# Minibinder design against a DNA primase/nucleoside triphosphatase C-terminal domain-containing protein

Target sequence, possibly one domain of the protein: MQKAIAEYRAQNDWFGHFLEDKCELGASFRESSSSLYQAYRNYCIDTNEYIRSTTDFYSALENAGFKRINPKGKRFFAGLQLKTDDGDFEEFLG

Starting binder sequence: SSEEEKREMREIFRRLGLMEEAGVKILKEIVRRLSEDPELAGKKDKVAELRDELEYFGMRAFFSYLKKNPELAKAFRRTVRKVYEELQ

All structures and binding outcomes here were computed, and none has been tested by experiment.

## 1. Phenylalanine 57 to valine

The first swap was binder phenylalanine 57 to valine, in helix 3. The ring had rested against target Pro71, Lys72, Lys74 and Phe76. This mutant versus the starting design, the first incumbent: far weaker in prediction.

No reliable bound arrangement emerged, and the swap was dropped. Valine was probably too short to cover a surface formed by proline, an aromatic ring and the hydrocarbon stems of lysines.

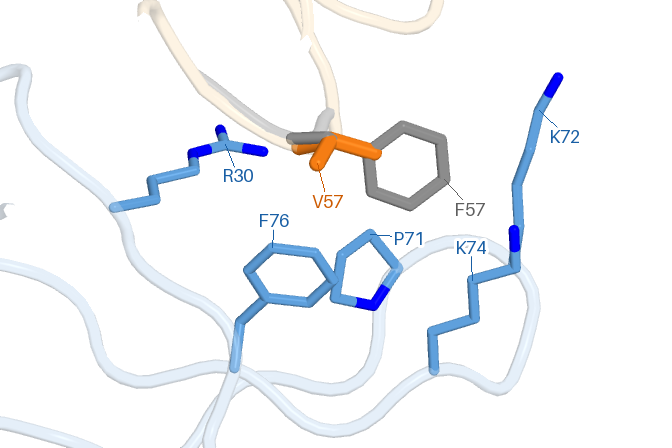
Phenylalanine 57 to valine near target Pro71, Lys72, Lys74 and Phe76, with the old side chain gray, the new one orange and target residues blue. Dashes in these pictures mark polar contacts in a single prediction; the text follows the consensus of the predictions, so the two can differ.

## 2. Glutamate 55 to aspartate, lysine 67 to arginine

This mutant combined glutamate 55 to aspartate in binder helix 3 with lysine 67 to arginine in helix 4. Glu55 had a backbone hydrogen bond with target Arg30, and Lys67 formed a salt bridge with target Glu91. The predicted outcome was a complex of about unchanged stability, so the incumbent stayed.

Asp55 made no lasting contact, while Arg67 kept the bridge and also touched target Phe92. Both swaps preserved charge, and their effects may have been small or offsetting.

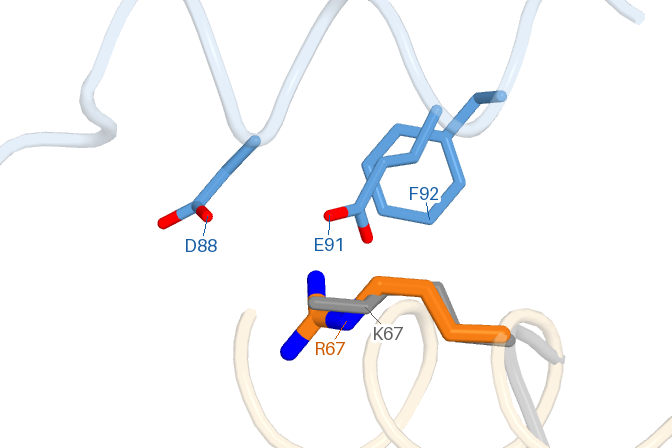
Lysine 67 to arginine beside target Asp88, Glu91 and Phe92.

## 3. Arginine 10 to leucine, arginine 60 to lysine

The binder swaps were arginine 10 to leucine in helix 1 and arginine 60 to lysine in helix 4. Arg10 had touched target Phe89 and Leu93 and formed a salt bridge with Glu90. Arg60 had lain against target Glu31, Gln81 and Leu82, with a salt bridge to Glu31. Together the swaps were predicted to disfavor complex formation, and neither was kept.

Leu10 met target Asp86 and Leu93 but could not pair with Glu90. Lys60 retained its bridge and touched target Gln81 and Thr84, leaving Leu82. Binder Tyr56 also lost its backbone hydrogen bond with target Arg30. A new bridge from binder Arg14 to target Asp86 apparently did not compensate, though neither swap could be blamed alone.

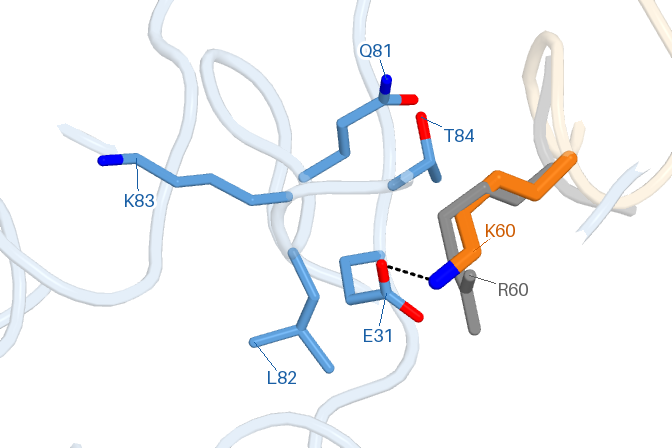
Arginine 60 to lysine among target Glu31, Gln81, Leu82 and Thr84.

## 4. Leucine 66 to methionine, phenylalanine 76 to tryptophan

Next came leucine 66 to methionine in binder helix 4 and phenylalanine 76 to tryptophan in helix 5. Both original residues touched target Phe92. Relative to the incumbent, the mutant was expected to bind about the same, and it was set aside.

Met66 maintained the contact, Trp76 only grazed it, and binder Arg77 settled against target Phe92 and Gly94. Extra ring area seemed to offer little when it hardly reached the target.

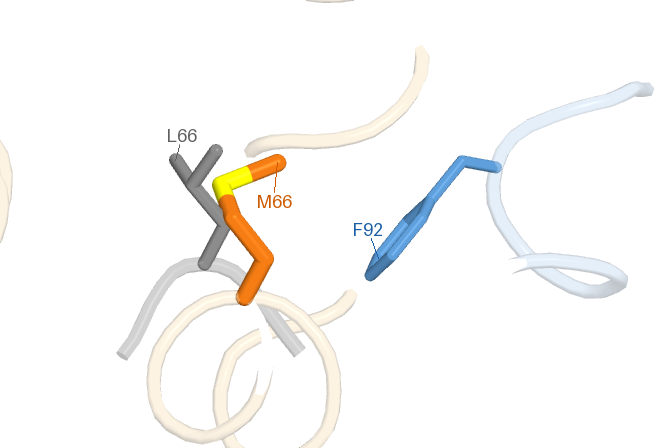
Leucine 66 to methionine next to target Phe92.

## 5. Arginine 60 to isoleucine

Binder arginine 60 to isoleucine replaced the side chain that paired with target Glu31 and lay along Gln81 and Leu82. Against the incumbent, predicted binding was weaker, and arginine stayed.

Ile60 touched only target Gln81. A short, uncharged side chain could neither form the salt bridge nor span the same surface, which probably explained the loss.

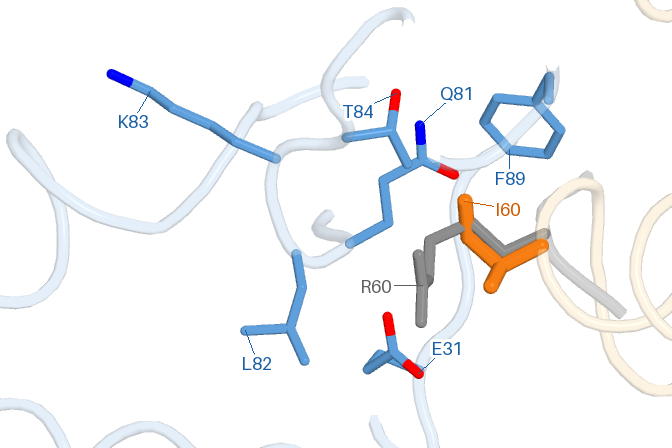
Arginine 60 to isoleucine near target Glu31, Gln81 and Leu82.

## 6. Glycine 58 to aspartate, phenylalanine 63 to glutamine

This mutant paired glycine 58 to aspartate, in the binder loop before helix 4, with phenylalanine 63 to glutamine within that helix. Gly58 had just brushed target Arg30, and Phe63 had leaned on target Phe92. The computed outcome was a greatly destabilized complex, and both swaps were discarded.

The binder could not be placed with confidence. Aspartate may have strained a turn suited to glycine, or glutamine may have been a poor partner for an aromatic ring. The two possibilities could not be separated.

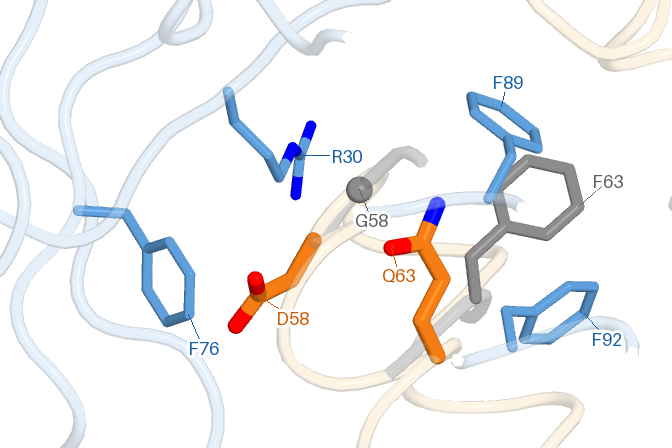
Glycine 58 to aspartate and phenylalanine 63 to glutamine, with target Arg30, Phe76, Phe89 and Phe92.

## 7. Alanine 73 to tyrosine

Alanine 73 to tyrosine enlarged a residue in binder helix 5 that sat against target Phe92. The swap was predicted to disfavor complex formation and was not retained.

Tyr73 hydrogen-bonded to the backbone of target Phe92 in place of the nonpolar contact. Binder Arg60 gained a salt bridge to target Asp88 but lost its close packing with Glu31 and Gln81. The larger ring may have nudged the binder out of its fit.

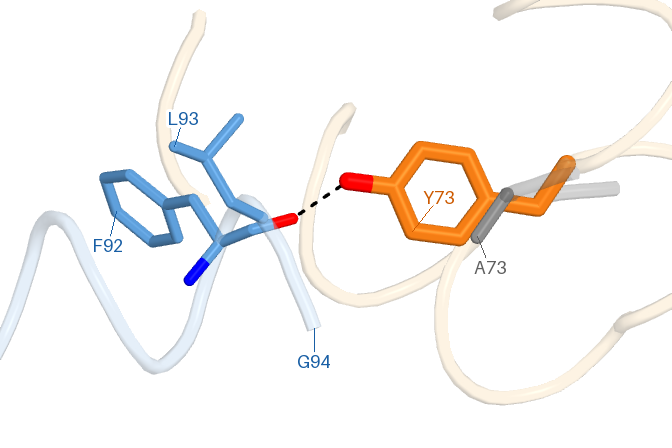
Alanine 73 to tyrosine beside target Phe92, Leu93 and Gly94.

## 8. Phenylalanine 63 to tyrosine

Phenylalanine 63 to tyrosine added a hydroxyl to the ring in binder helix 4 that touched target Phe92. Relative to the incumbent, this mutant was predicted to bind better, and it became the new incumbent.

Tyr63 kept the aromatic contact. Binder Lys67 gained a salt bridge to target Asp88, while binder Arg60 eased away from target Gln81. The hydroxyl had no evident bonding partner on the target, so the benefit may have come indirectly, through a small repositioning.

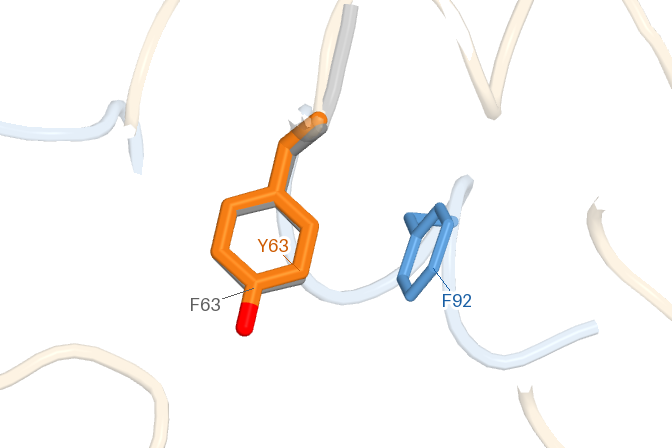
Phenylalanine 63 to tyrosine next to target Phe92.

## 9. Arginine 60 to threonine

Binder arginine 60 to threonine altered the residue that now touched target Leu82 and formed a salt bridge with Glu31. Versus the Tyr63 incumbent, modelled binding was weaker, so the swap was dropped.

Thr60 touched and hydrogen-bonded to target Glu31 but missed Leu82. A neutral hydrogen bond seemed insufficient to replace arginine's charge and reach.

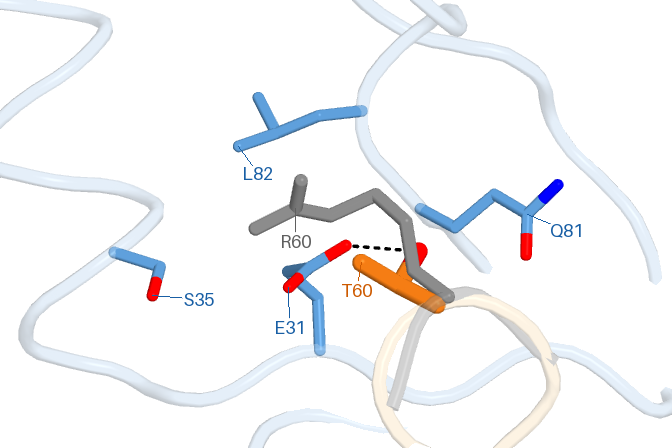
Arginine 60 to threonine with target Glu31, Ser35, Gln81 and Leu82.

## 10. Arginine 60 to glutamate

Binder arginine 60 to glutamate reversed the charge of the side chain lying against target Glu31 and Leu82. The predicted outcome was severe destabilization of the complex, and the incumbent stood.

No dependable docking was found. The swap would have turned an ion pair into two neighboring negative charges, making repulsion a plausible cause.

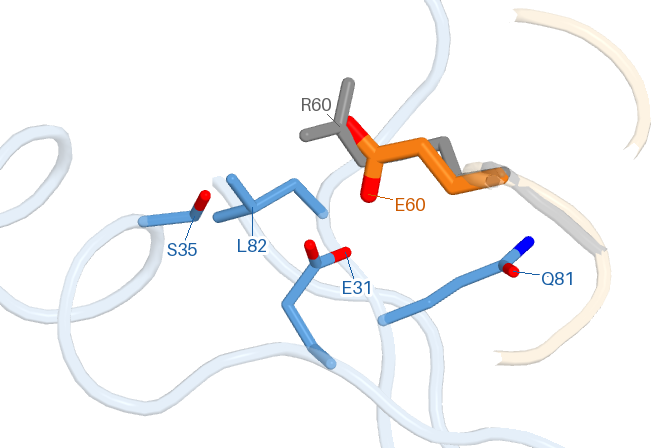
Arginine 60 to glutamate, laid onto the earlier design's pose, near target Glu31, Gln81 and Leu82.

## 11. Phenylalanine 13 to leucine, aspartate 52 to lysine

The swaps were phenylalanine 13 to leucine in binder helix 1 and aspartate 52 to lysine in helix 3. Phe13 had nestled among target Phe89, Phe92 and Leu93, while Asp52 formed a salt bridge with target Lys72. The pair was predicted to disfavor complex formation strongly and was rejected.

Leu13 reached only target Phe89, and Lys52 found no stable partner. Binder Ala73 and Arg77 picked up contacts with target Phe92 and the Leu93 backbone, respectively. Thinner hydrophobic packing and a positive charge near target Lys72 could each have contributed to the drop.

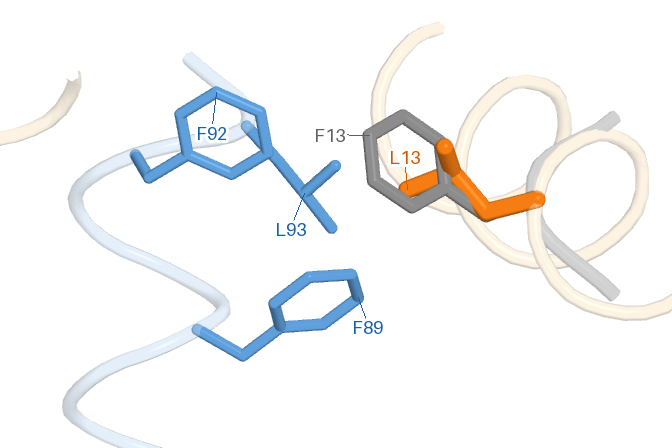
Phenylalanine 13 to leucine among target Phe89, Phe92 and Leu93.

## 12. Arginine 60 to tyrosine

Binder arginine 60 to tyrosine put an aromatic ring in place of the side chain contacting target Glu31 and Leu82. Relative to the incumbent, the mutant was expected to bind far worse, and it went no further.

Its position on the target was uncertain. Tyrosine offered size but no positive charge, and its rigid ring may not have fitted where arginine could bend.

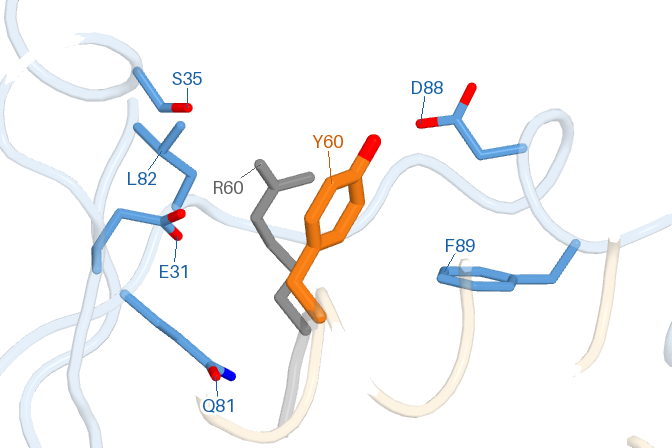
Arginine 60 to tyrosine near target Glu31, Gln81, Leu82, Asp88 and Phe89.

## 13. Methionine 59 to leucine

Methionine 59 to leucine changed a residue in binder helix 4 that rested on target Phe29. Against the incumbent, computed binding was weaker, and methionine stayed.

Leu59 still touched target Phe29, so the contacts did not explain the result. Methionine's flexible, sulfur-containing chain may simply have matched the ring better.

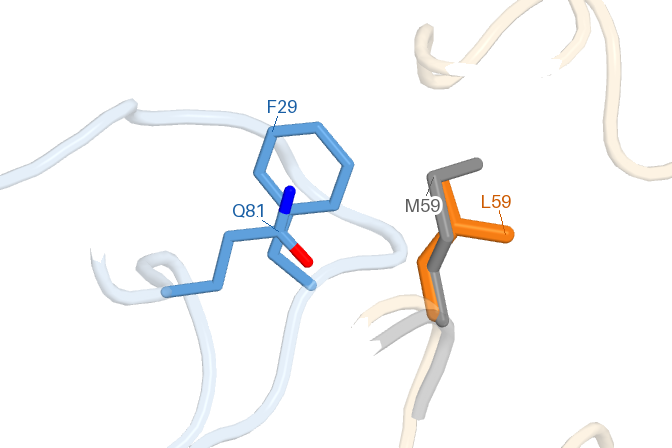
Methionine 59 to leucine beside target Phe29 and Gln81.

## 14. Glutamate 21 to arginine

Glutamate 21 to arginine lay in binder helix 2. Glu21 had fitted against the target loop from Gly26 to Phe29, hydrogen-bonding to the backbone of Ala27 and Ser28. The modelled outcome was a much less stable complex, so the swap was discarded.

No trustworthy bound structure resulted. A carboxylate can accept hydrogen bonds from backbone NH groups, whereas arginine is a longer, positive donor and probably could not fill that role.

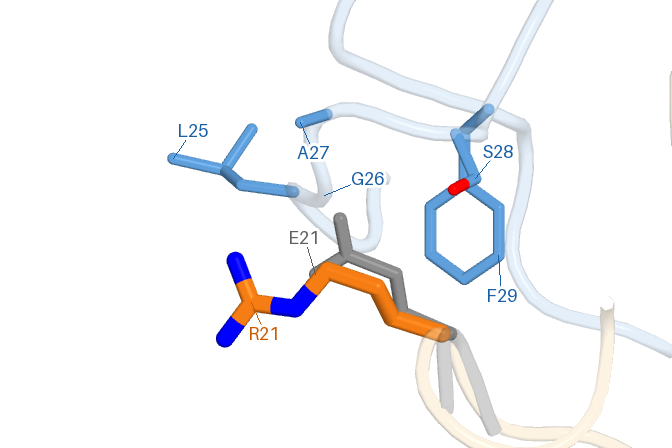
Glutamate 21 to arginine at the target loop containing Gly26, Ala27, Ser28 and Phe29.

## 15. Arginine 10 to glycine

Binder arginine 10 to glycine removed a side chain that, in the incumbent, touched target Leu93 and formed a salt bridge with Glu90. The swap was predicted to leave complex formation essentially unaffected and was not adopted.

Gly10 only skimmed target Leu93. The lost bridge was evidently dispensable, perhaps because it was exposed to water. This hinted that the lysine at position 60 had mattered in mutant 3, although leucine 10 was never tested alone.

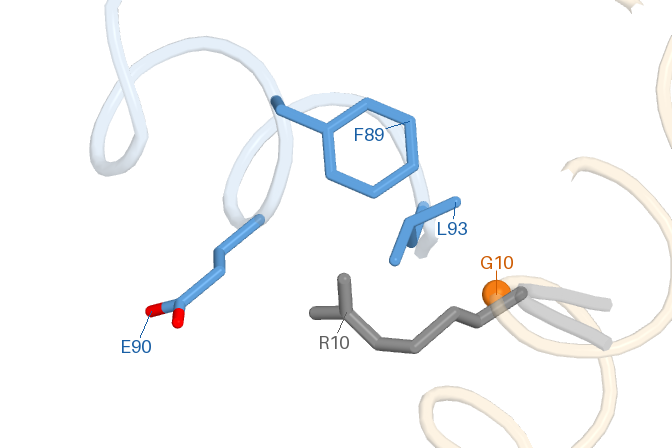
Arginine 10 to glycine near target Phe89, Glu90 and Leu93.

## 16. Glutamate 21 to aspartate, phenylalanine 76 to histidine

This mutant combined binder glutamate 21 to aspartate with binder phenylalanine 76 to histidine. Glu21 had bonded to the backbone of target Ala27 and Ser28, and binder Phe76 had touched target Phe92. Relative to the incumbent, predicted binding was better, and both swaps were kept.

Asp21 preserved those bonds and added hydrogen bonding to target Ser28, including through its own backbone. His76 had no persistent target contact, while binder Arg77 came to rest on target Gly94. The shorter acid may have seated the loop more snugly, but neither swap was isolated.

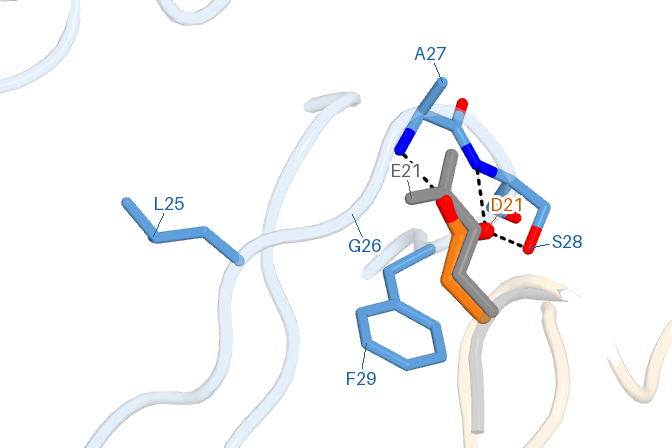
Glutamate 21 to aspartate against target Gly26, Ala27, Ser28 and Phe29.

## The final design and what the target favors

Mutant 16 was the best design, carrying Asp21, Tyr63 and His76. It had a confidently modelled interface and was predicted to bind far better than the start.

Final sequence: SSEEEKREMREIFRRLGLMEDAGVKILKEIVRRLSEDPELAGKKDKVAELRDELEYFGMRAFYSYLKKNPELAKAHRRTVRKVYEELQ

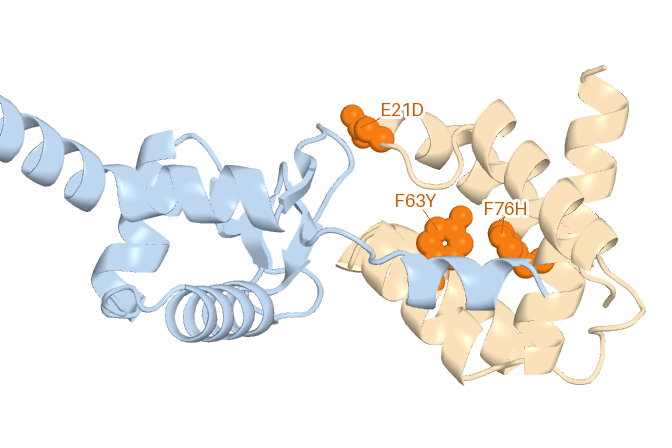
The whole final complex, with the target pale blue, the binder pale orange and side chains differing from the start as orange spheres.

The predictions favored a large aromatic residue at binder position 57 for the target's Pro71, Lys72, Lys74 and Phe76 surface, and arginine at 60 for target Glu31 and Leu82. The target loop around Ser28 suited an acid at binder position 21, possibly aspartate above all, and target Phe29 preferred methionine to leucine at 59.

The target's helical patch of Phe89, Phe92 and Leu93 favored tyrosine at binder position 63. Paired swaps gave more tentative support to Phe13 on that patch, Asp52 opposite target Lys72, and Gly58 in the binder loop. A positive residue at 67 matched target Asp88 and Glu91, while binder positions 10, 66 and 76 appeared more tolerant.

By these predictions, the changes to avoid were shrinking the ring at 57, replacing Arg60, putting a large positive side chain at 21, and adding a bulky ring at 73.